Target, a DUF982 domain-containing protein from the Rhizobium/Agrobacterium group: MTELWEYPVEIEGAAGGLKCIRNSREAVASLTIDFPKGGSEAGKARKICLRAVSGVVAGDSAAAAYRVAARSAGILRE

Starting design, a 69-residue minibinder: MDIDIFYIIFRLFKGNNPEFAEEFEEDFIEVVREIREEGDGDDGDERIEKFIIEFIEIFKLILKELKNQ

A model of the two together, with the target as the first chain:
């Protein structure tokens, strides 16, 4: 079971409108769907989020990486 | 756990989303290798099985969202 993030991340989803990303599983899916251009920060976040899904990395570390990627992509809602 | 199950599922996913399937494959294989390096035989196999289940759940989320777009 993927660990819930202490502080979920809100973004502008690809379909338009707010999405709340609450764990590393949702983050990997979002990195695929909501990041069509990809980029280096999204790639780094995907690797960390997959490691969190596998239990190798803490979920909150994945949340931090995902937030950086979302900010870099210009979709982060603060 | 048999990594061949992963390739069967991944092949189904590639049929609908070929361009980002390669990025997932590379990242998935890297994580499986890391699990094997950290665990012993039985513990590593159990963690790999759980990871594959999680990967399937991720595919389901992606397909659901793509269908709604």
């Amino acid at each position: 079971m993927t660990e819930l993030w202490e502080y979920p991340v809100e973004i502008e989803g690809a379909a338009g409108g707010l999405k709340c990303i609450r764990n590393s599983r949702e983050a990997v899916a979002s990195l695929t769907i909501d990041f069509p251009k990809g980029g280096s920060e999204a790639g780094k976040a995907r690797k960390i989020c997959l490691r969190a899904v596998s239990g190798v990395v803490a979920g909150d570390s994945a949340a931090a990486a995902y937030r950086v990627a979302a900010r870099s992509a210009g979709i982060l809602r603060e | 756990m048999d990594i061949d199950i992963f390739y069967i599922i991944f092949r189904l996913f590639k049929g609908n989303n070929p361009e980002f399937a390669e990025e997932f494959e590379e990242d998935f294989i890297e994580v499986v290798r890391e699990i094997r390096e950290e665990g012993d035989g039985d513990d590593g196999d159990e963690r790999i099985e759980k990871f594959i289940i999680e990967f399937i759940e991720i595919f389901k989320l992606i397909l659901k969202e793509l269908k709604n777009q």

The site is mostly helical. The target offers a largely nonpolar surface of V28, A29, T32, I33, L50 and V53, accompanied by the positive charges of K19, R25, R46, K47 and R51. The binder meets it with helix 2, the loop before it, and helix 3. All structures and outcomes here are computed, so any change in binding is a prediction and has not been measured. Each variant is built on and compared with the best design so far, called the template.

E57P with L61W is inferior by the score to the starting design. In helix 3, binder E57 lies against target R25, and L61 against target R25, E26 and A29. Their replacements only graze R25, and binder I58 loses target V28 and A29. Proline may distort the helix, or tryptophan may be too bulky to settle in.

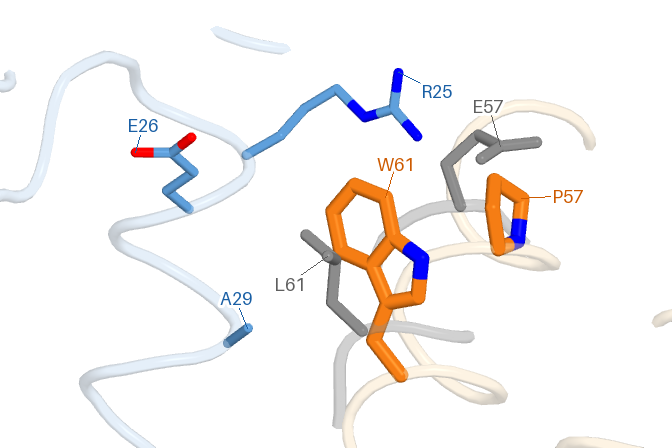
L61W and E57P near target R25, E26 and A29, with old side chains gray, new ones orange and target residues blue. Throughout, dashed lines are the polar contacts of just the one model drawn; the text counts only contacts that most of the models share.

D27E with F55M gives a better predicted binder and becomes the template. In helix 2, position 27 trades a salt bridge to target R46 and contact with K47 for packing against target L50. In helix 3, M55 also reaches that leucine, whereas F55 has no steady partner, although binder V31 loses its contact with it. A longer acid and a flexible methionine plausibly cover the leucine better, but their shares cannot be separated.

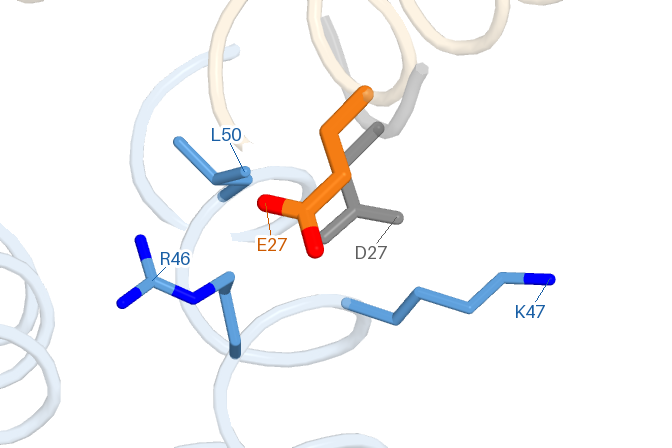
D27E beside target R46, K47 and L50.

The variant carrying E34G and F51Y is a poorer predicted binder. Glycine removes the packing and salt bridge between binder E34 and target R51, and binder V31 loses that arginine too. On helix 3, Y51 keeps target V53 and S54 but lets go of L50. Either loss could matter, as could glycine's tendency to loosen a helix.

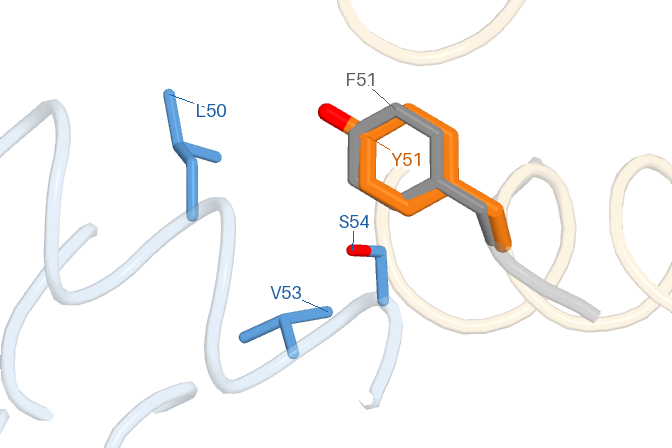
F51Y with target L50, V53 and S54.

Combining E30G and I35E is far inferior by the score. Binder position 30 gives up its salt bridge to target R51, and E54 loses a hydrogen bond to target T2. Position 35 only brushes target S54 and V56 with either side chain. The contacts may understate the damage, since introducing a glycine and swapping a hydrophobic residue for a charge could both unsettle helix 2.

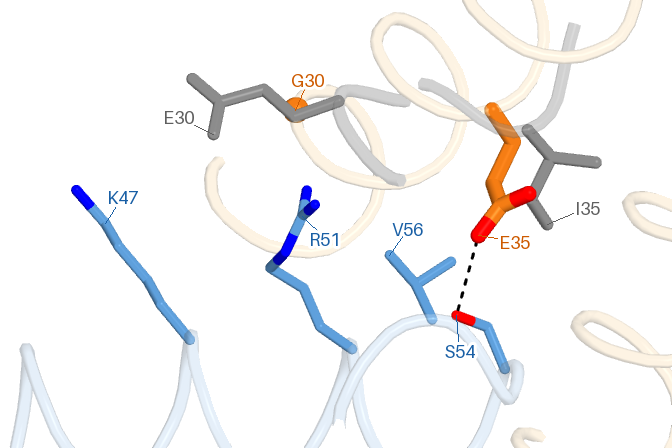
I35E and E30G with target K47, R51, S54 and V56.

E54P plus L61K makes a much poorer predicted binder. In the template, E54 hydrogen-bonds to target T2, pairs with R25 and rests on V53, while binder L61 covers target R25, E26 and A29. The variant cannot be placed reliably on the target, so its contacts are unknown. A proline within helix 3 and a positive charge near target R25 are both reasonable suspects.

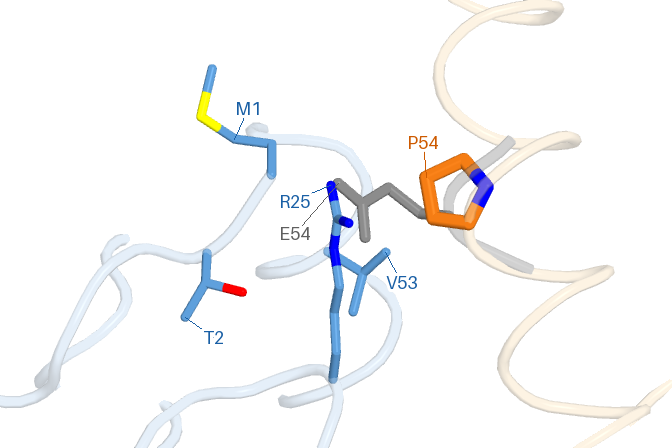
E54P with target M1, T2, R25 and V53.

With E30S and I35T, the design is inferior by the score. Neither new side chain holds a steady contact, so the salt bridge from position 30 to target R51 disappears. Elsewhere, binder F20 gains target V28 and R46 as F24 loses V28, and binder E27 takes over from V31 in packing against target R51. This reshuffling apparently does not make up for two small polar residues in helix 2.

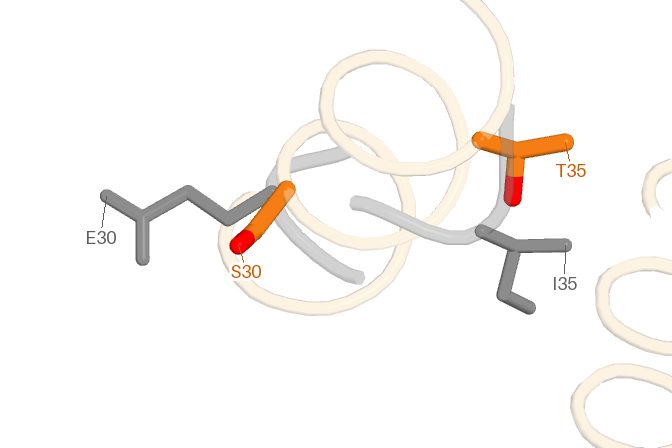
E30S and I35T, with the old binder laid onto the new pose.

The pair E23D and E54D is superior by the score and is carried forward. Both acids shorten by one carbon. In the loop, D23 loses the salt bridge to target R46. D54 loses the hydrogen bond to target T2, but keeps V53 and the salt bridge to R25, which it now also packs against. Binder E38 gains target V56. Shorter side chains may allow a closer fit, though the contacts do not clearly explain the gain.

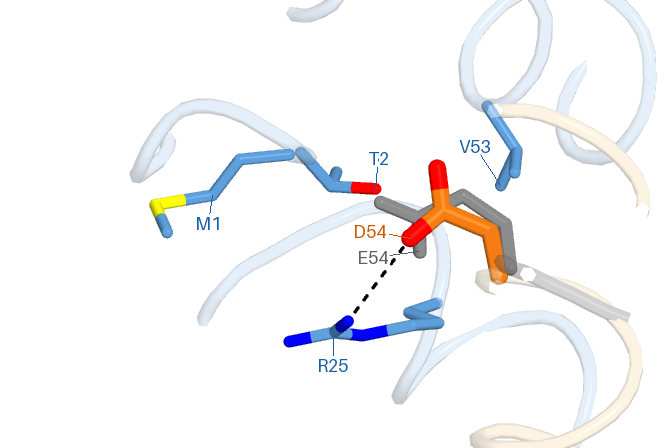
E54D with target M1, T2, R25 and V53.

E27Y together with E38I yields a much poorer predicted binder. The template's E27 lies along target K47 and L50 and pairs with R51, whereas tyrosine retains only L50. I38 drops the contact with target V56, binder F24 loses target V28 and R46, and binder F51 loses target V53. Removing two acids from a helix facing a basic surface probably hurts, and the scattered losses suggest a shifted fit.

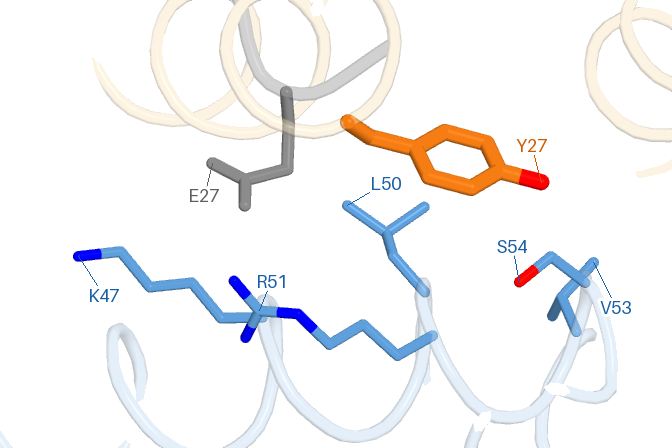
E27Y among target K47, L50, R51, V53 and S54.

L61N and Q69F leave the design far inferior by the score. Asparagine makes none of the leucine's contacts with target R25, E26 and A29. At the binder's C terminus, F69 settles onto target A14, A15 and I33, which glutamine only skims. The likely lesson is that extra packing at a chain end does not replace packing from within helix 3.

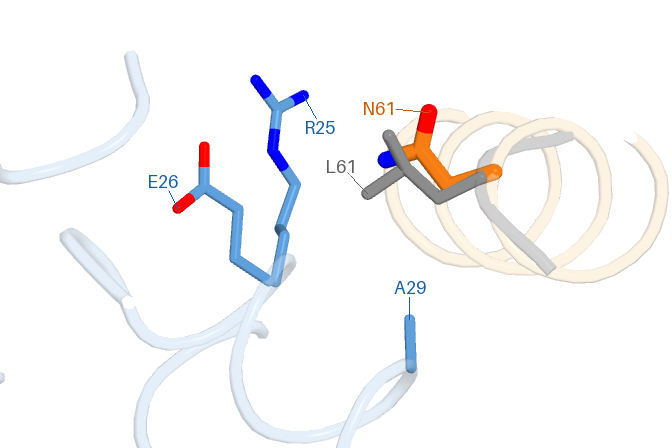
L61N beside target R25, E26 and A29.

Introducing E38V and I62W produces a much poorer predicted binder. V38 loses target V56, while W62 touches the same target residues as isoleucine: A29, T32 and I33. That small change hardly explains so large a drop. The big indole ring may crowd the interface, and valine is less comfortable in a helix than glutamate.

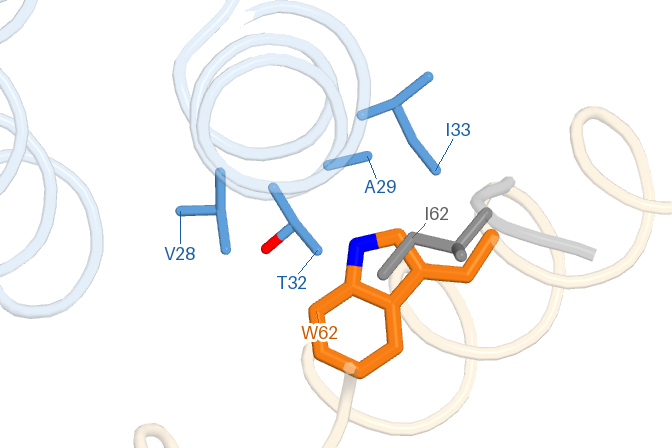
I62W with target V28, A29, T32 and I33.

E22D with E30Q is inferior by the score. Binder E22, in the loop, has a backbone hydrogen bond to target R46 that is missing with D22, perhaps because aspartate favors a different loop shape. Position 30 is only marginally in touch with target R51 before and after, but glutamine gives up a charge attraction that can act without close contact.

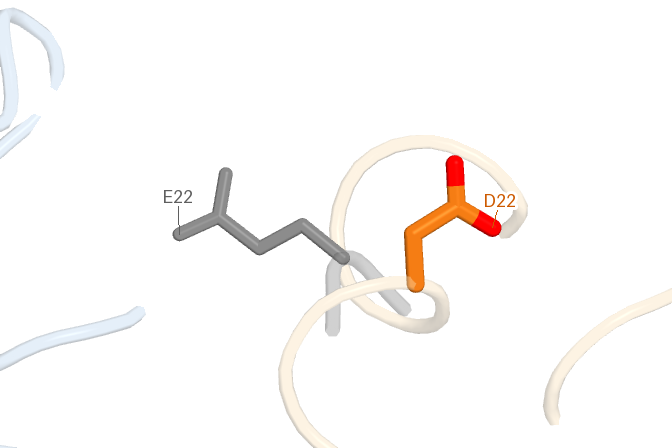
E22D in the binder's loop.

E57I and E65M make a better predicted binder, which takes over as the template. I57 lies against target R25 as glutamate does. M65 gives up a salt bridge to target K19, keeps I33 and adds A29. Binder F20 and L66 also gain target I33, while L61 loses target A29 and I62 loses target I33. Nonpolar cover here seems worth more than one salt bridge, although neither edit is tested alone.

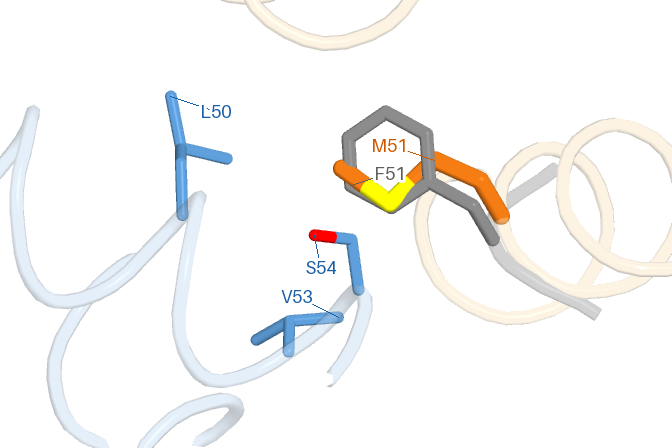
F51M with target L50, V53 and S54.

That variant is preceded, on the template still carrying E57 and E65, by F20W with F51M, which is far inferior by the score. W20 keeps the loop's contact with target T32, but M51 holds only target S54 and loses V53. Packing also disappears between binder E27 and target L50, E38 and target V56, and D54 and target R25. The phenylalanine at 51 may help seat both helices, or the larger ring at 20 may displace them.

On that same earlier template, I58E with Q69R is a much poorer predicted binder. Binder I58 sits against target R25 and V28, and Q69 lightly touches target A14, A15 and I33. The variant has no trustworthy bound arrangement to compare. Forcing a charge into the nonpolar contact at 58 is the likelier cause, though the terminal arginine may contribute.

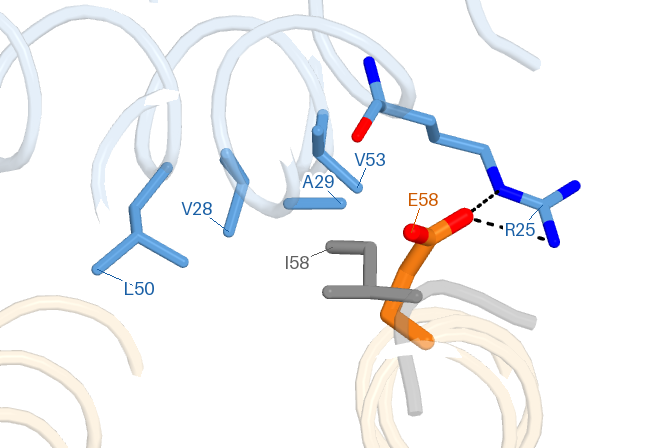
I58E with target R25, V28, A29, L50 and V53.

The E57I and E65M variant described above follows those two, so the template from here on has I57 against target R25 and M65 over target A29 and I33.

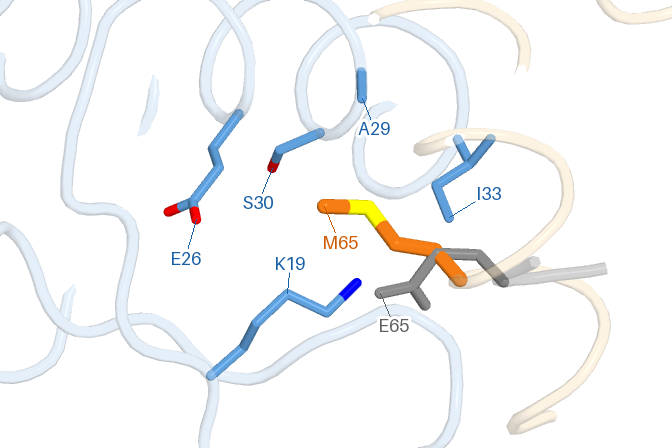
E65M with target K19, E26, A29, S30 and I33.

F24L plus V31E comes out far inferior by the score. Binder F24 rests on target V28 and R46, whereas leucine touches T32 instead. E31 keeps valine's contact with target R51, and adds salt bridges to K47 and R51 and a hydrogen bond to S54. However, binder E22 loses its hydrogen bond to target R46, E27 loses its salt bridge to target R51, and the binder's own R47 comes close to that arginine. The new charge pairs appear not to repay the arrangement they displace.

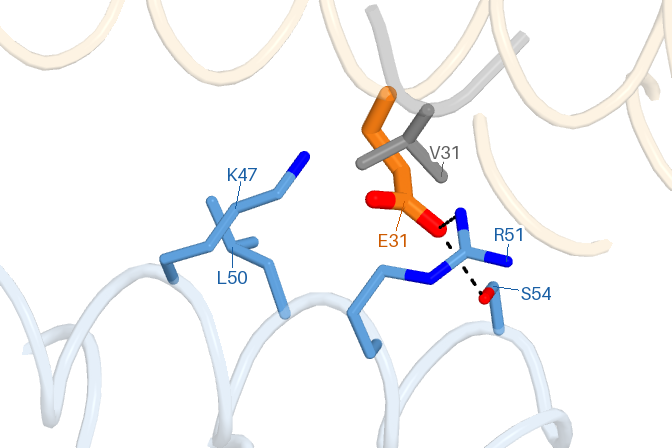
V31E with target K47, L50, R51 and S54.

L61M with Q69L is about level by the score, so the template stays. M61 keeps target R25 and E26 and adds A29, while L69 keeps target A15 and adds A14. Methionine looks like an acceptable stand-in for leucine, being nonpolar and similar in size, but the extra contacts bring no evident benefit.

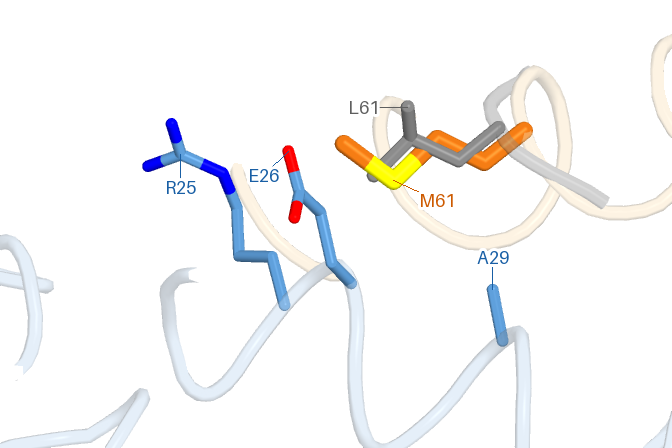
L61M beside target R25, E26 and A29.

Pairing V31E with L61M gives a much poorer predicted binder. M61 again covers target R25, E26 and A29, and E31 packs against target R51 and S54, hydrogen-bonding to the serine. Binder E27 switches its salt bridge from target R51 to R46, and E22 loses its hydrogen bond. Since L61M is tolerated alongside Q69L, suspicion falls on V31E, which may crowd a charge among the acids already there.

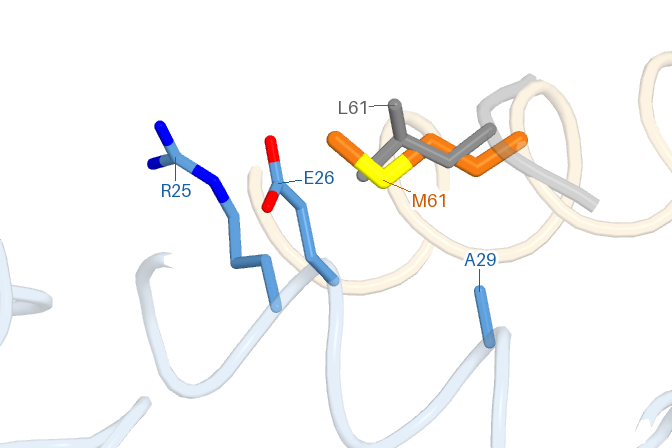
L61M, here made with V31E, near target R25, E26 and A29.

The E34Y and I57D variant is inferior by the score. Tyrosine leaves target R51 for V56, and binder E27 and V31 lose their salt bridge and packing, respectively, with that arginine. D57 exchanges packing on target R25 for a salt bridge, which seemingly cannot offset the losses along helix 2.

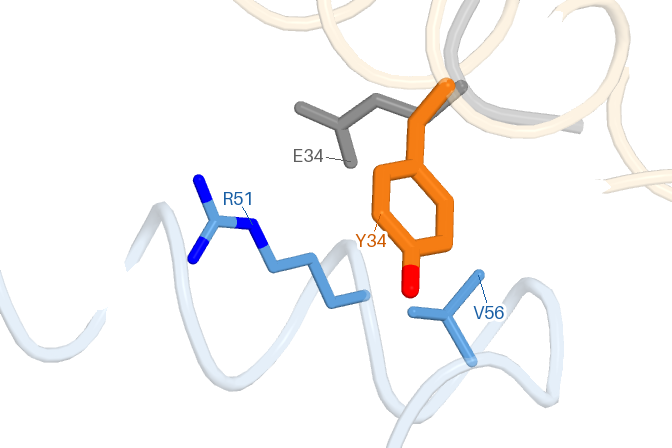
E34Y with target R51 and V56.

E27L with E34R is a much poorer predicted binder. Both positions lose their salt bridges to target R51. L27 packs against target L50, R51 and S54, and R34 turns to target V56. Binder F20 also moves from target T32 and I33 to V28 and L50. Removing one negative charge and reversing another probably changes how the binder sits on this basic patch.

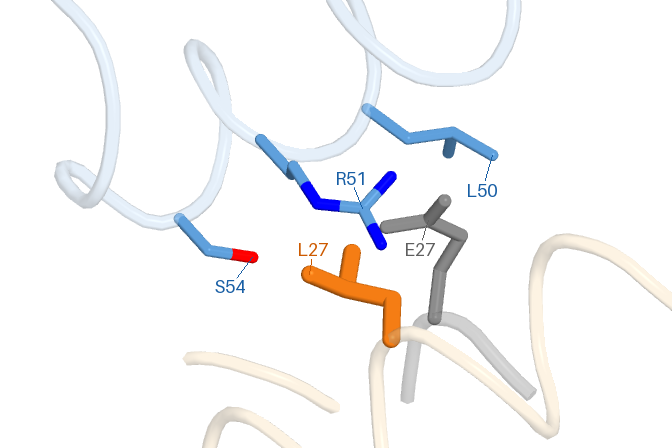
E27L near target L50, R51 and S54, with the old binder laid onto the new pose.

The best design overall carries E23D, D27E, E54D, F55M, E57I and E65M. It is a far better predicted binder than the start, with a confidently modelled interface.

Final design: MDIDIFYIIFRLFKGNNPEFAEDFEEEFIEVVREIREEGDGDDGDERIEKFIIDMIIIFKLILKMLKNQ

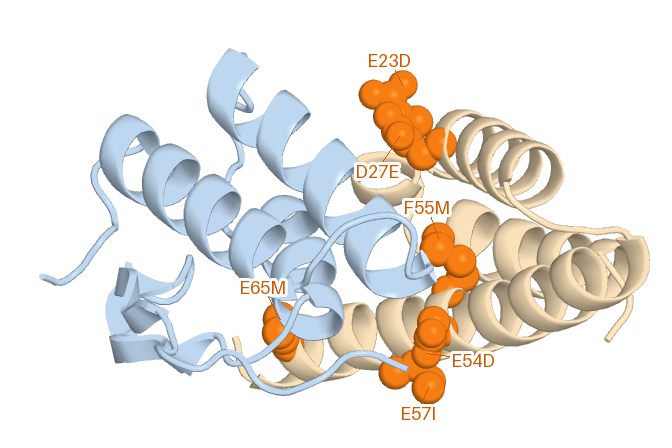
The final complex, with the target pale blue, the binder pale orange and side chains that differ from the start as orange spheres.

Against this target, the predictions favor a nonpolar center flanked by well-placed acids, with the caveat that every edit is tested in a pair. On binder helix 2, they favor glutamates at 27, 30 and 34 around target R51, a small nonpolar V31 among them, F24 against target V28 and R46, and E38 by target V56. The preceding loop contributes F20 on target T32 and I33, and E22 at target R46.

On helix 3, they favor a short acid at 54 for target R25, F51 and M55 over target V53, S54 and L50, and aliphatic or methionine side chains at 57, 58, 61, 62 and 65 along the target stretch from R25 to I33. Variants fare worse when they put proline or glycine in the helices, tryptophan at 20, 61 or 62, or polar residues at 31, 35, 58 or 61, and when they remove the acids facing target R51. An added salt bridge or a better-packed terminus is not expected to help if it costs those existing contacts.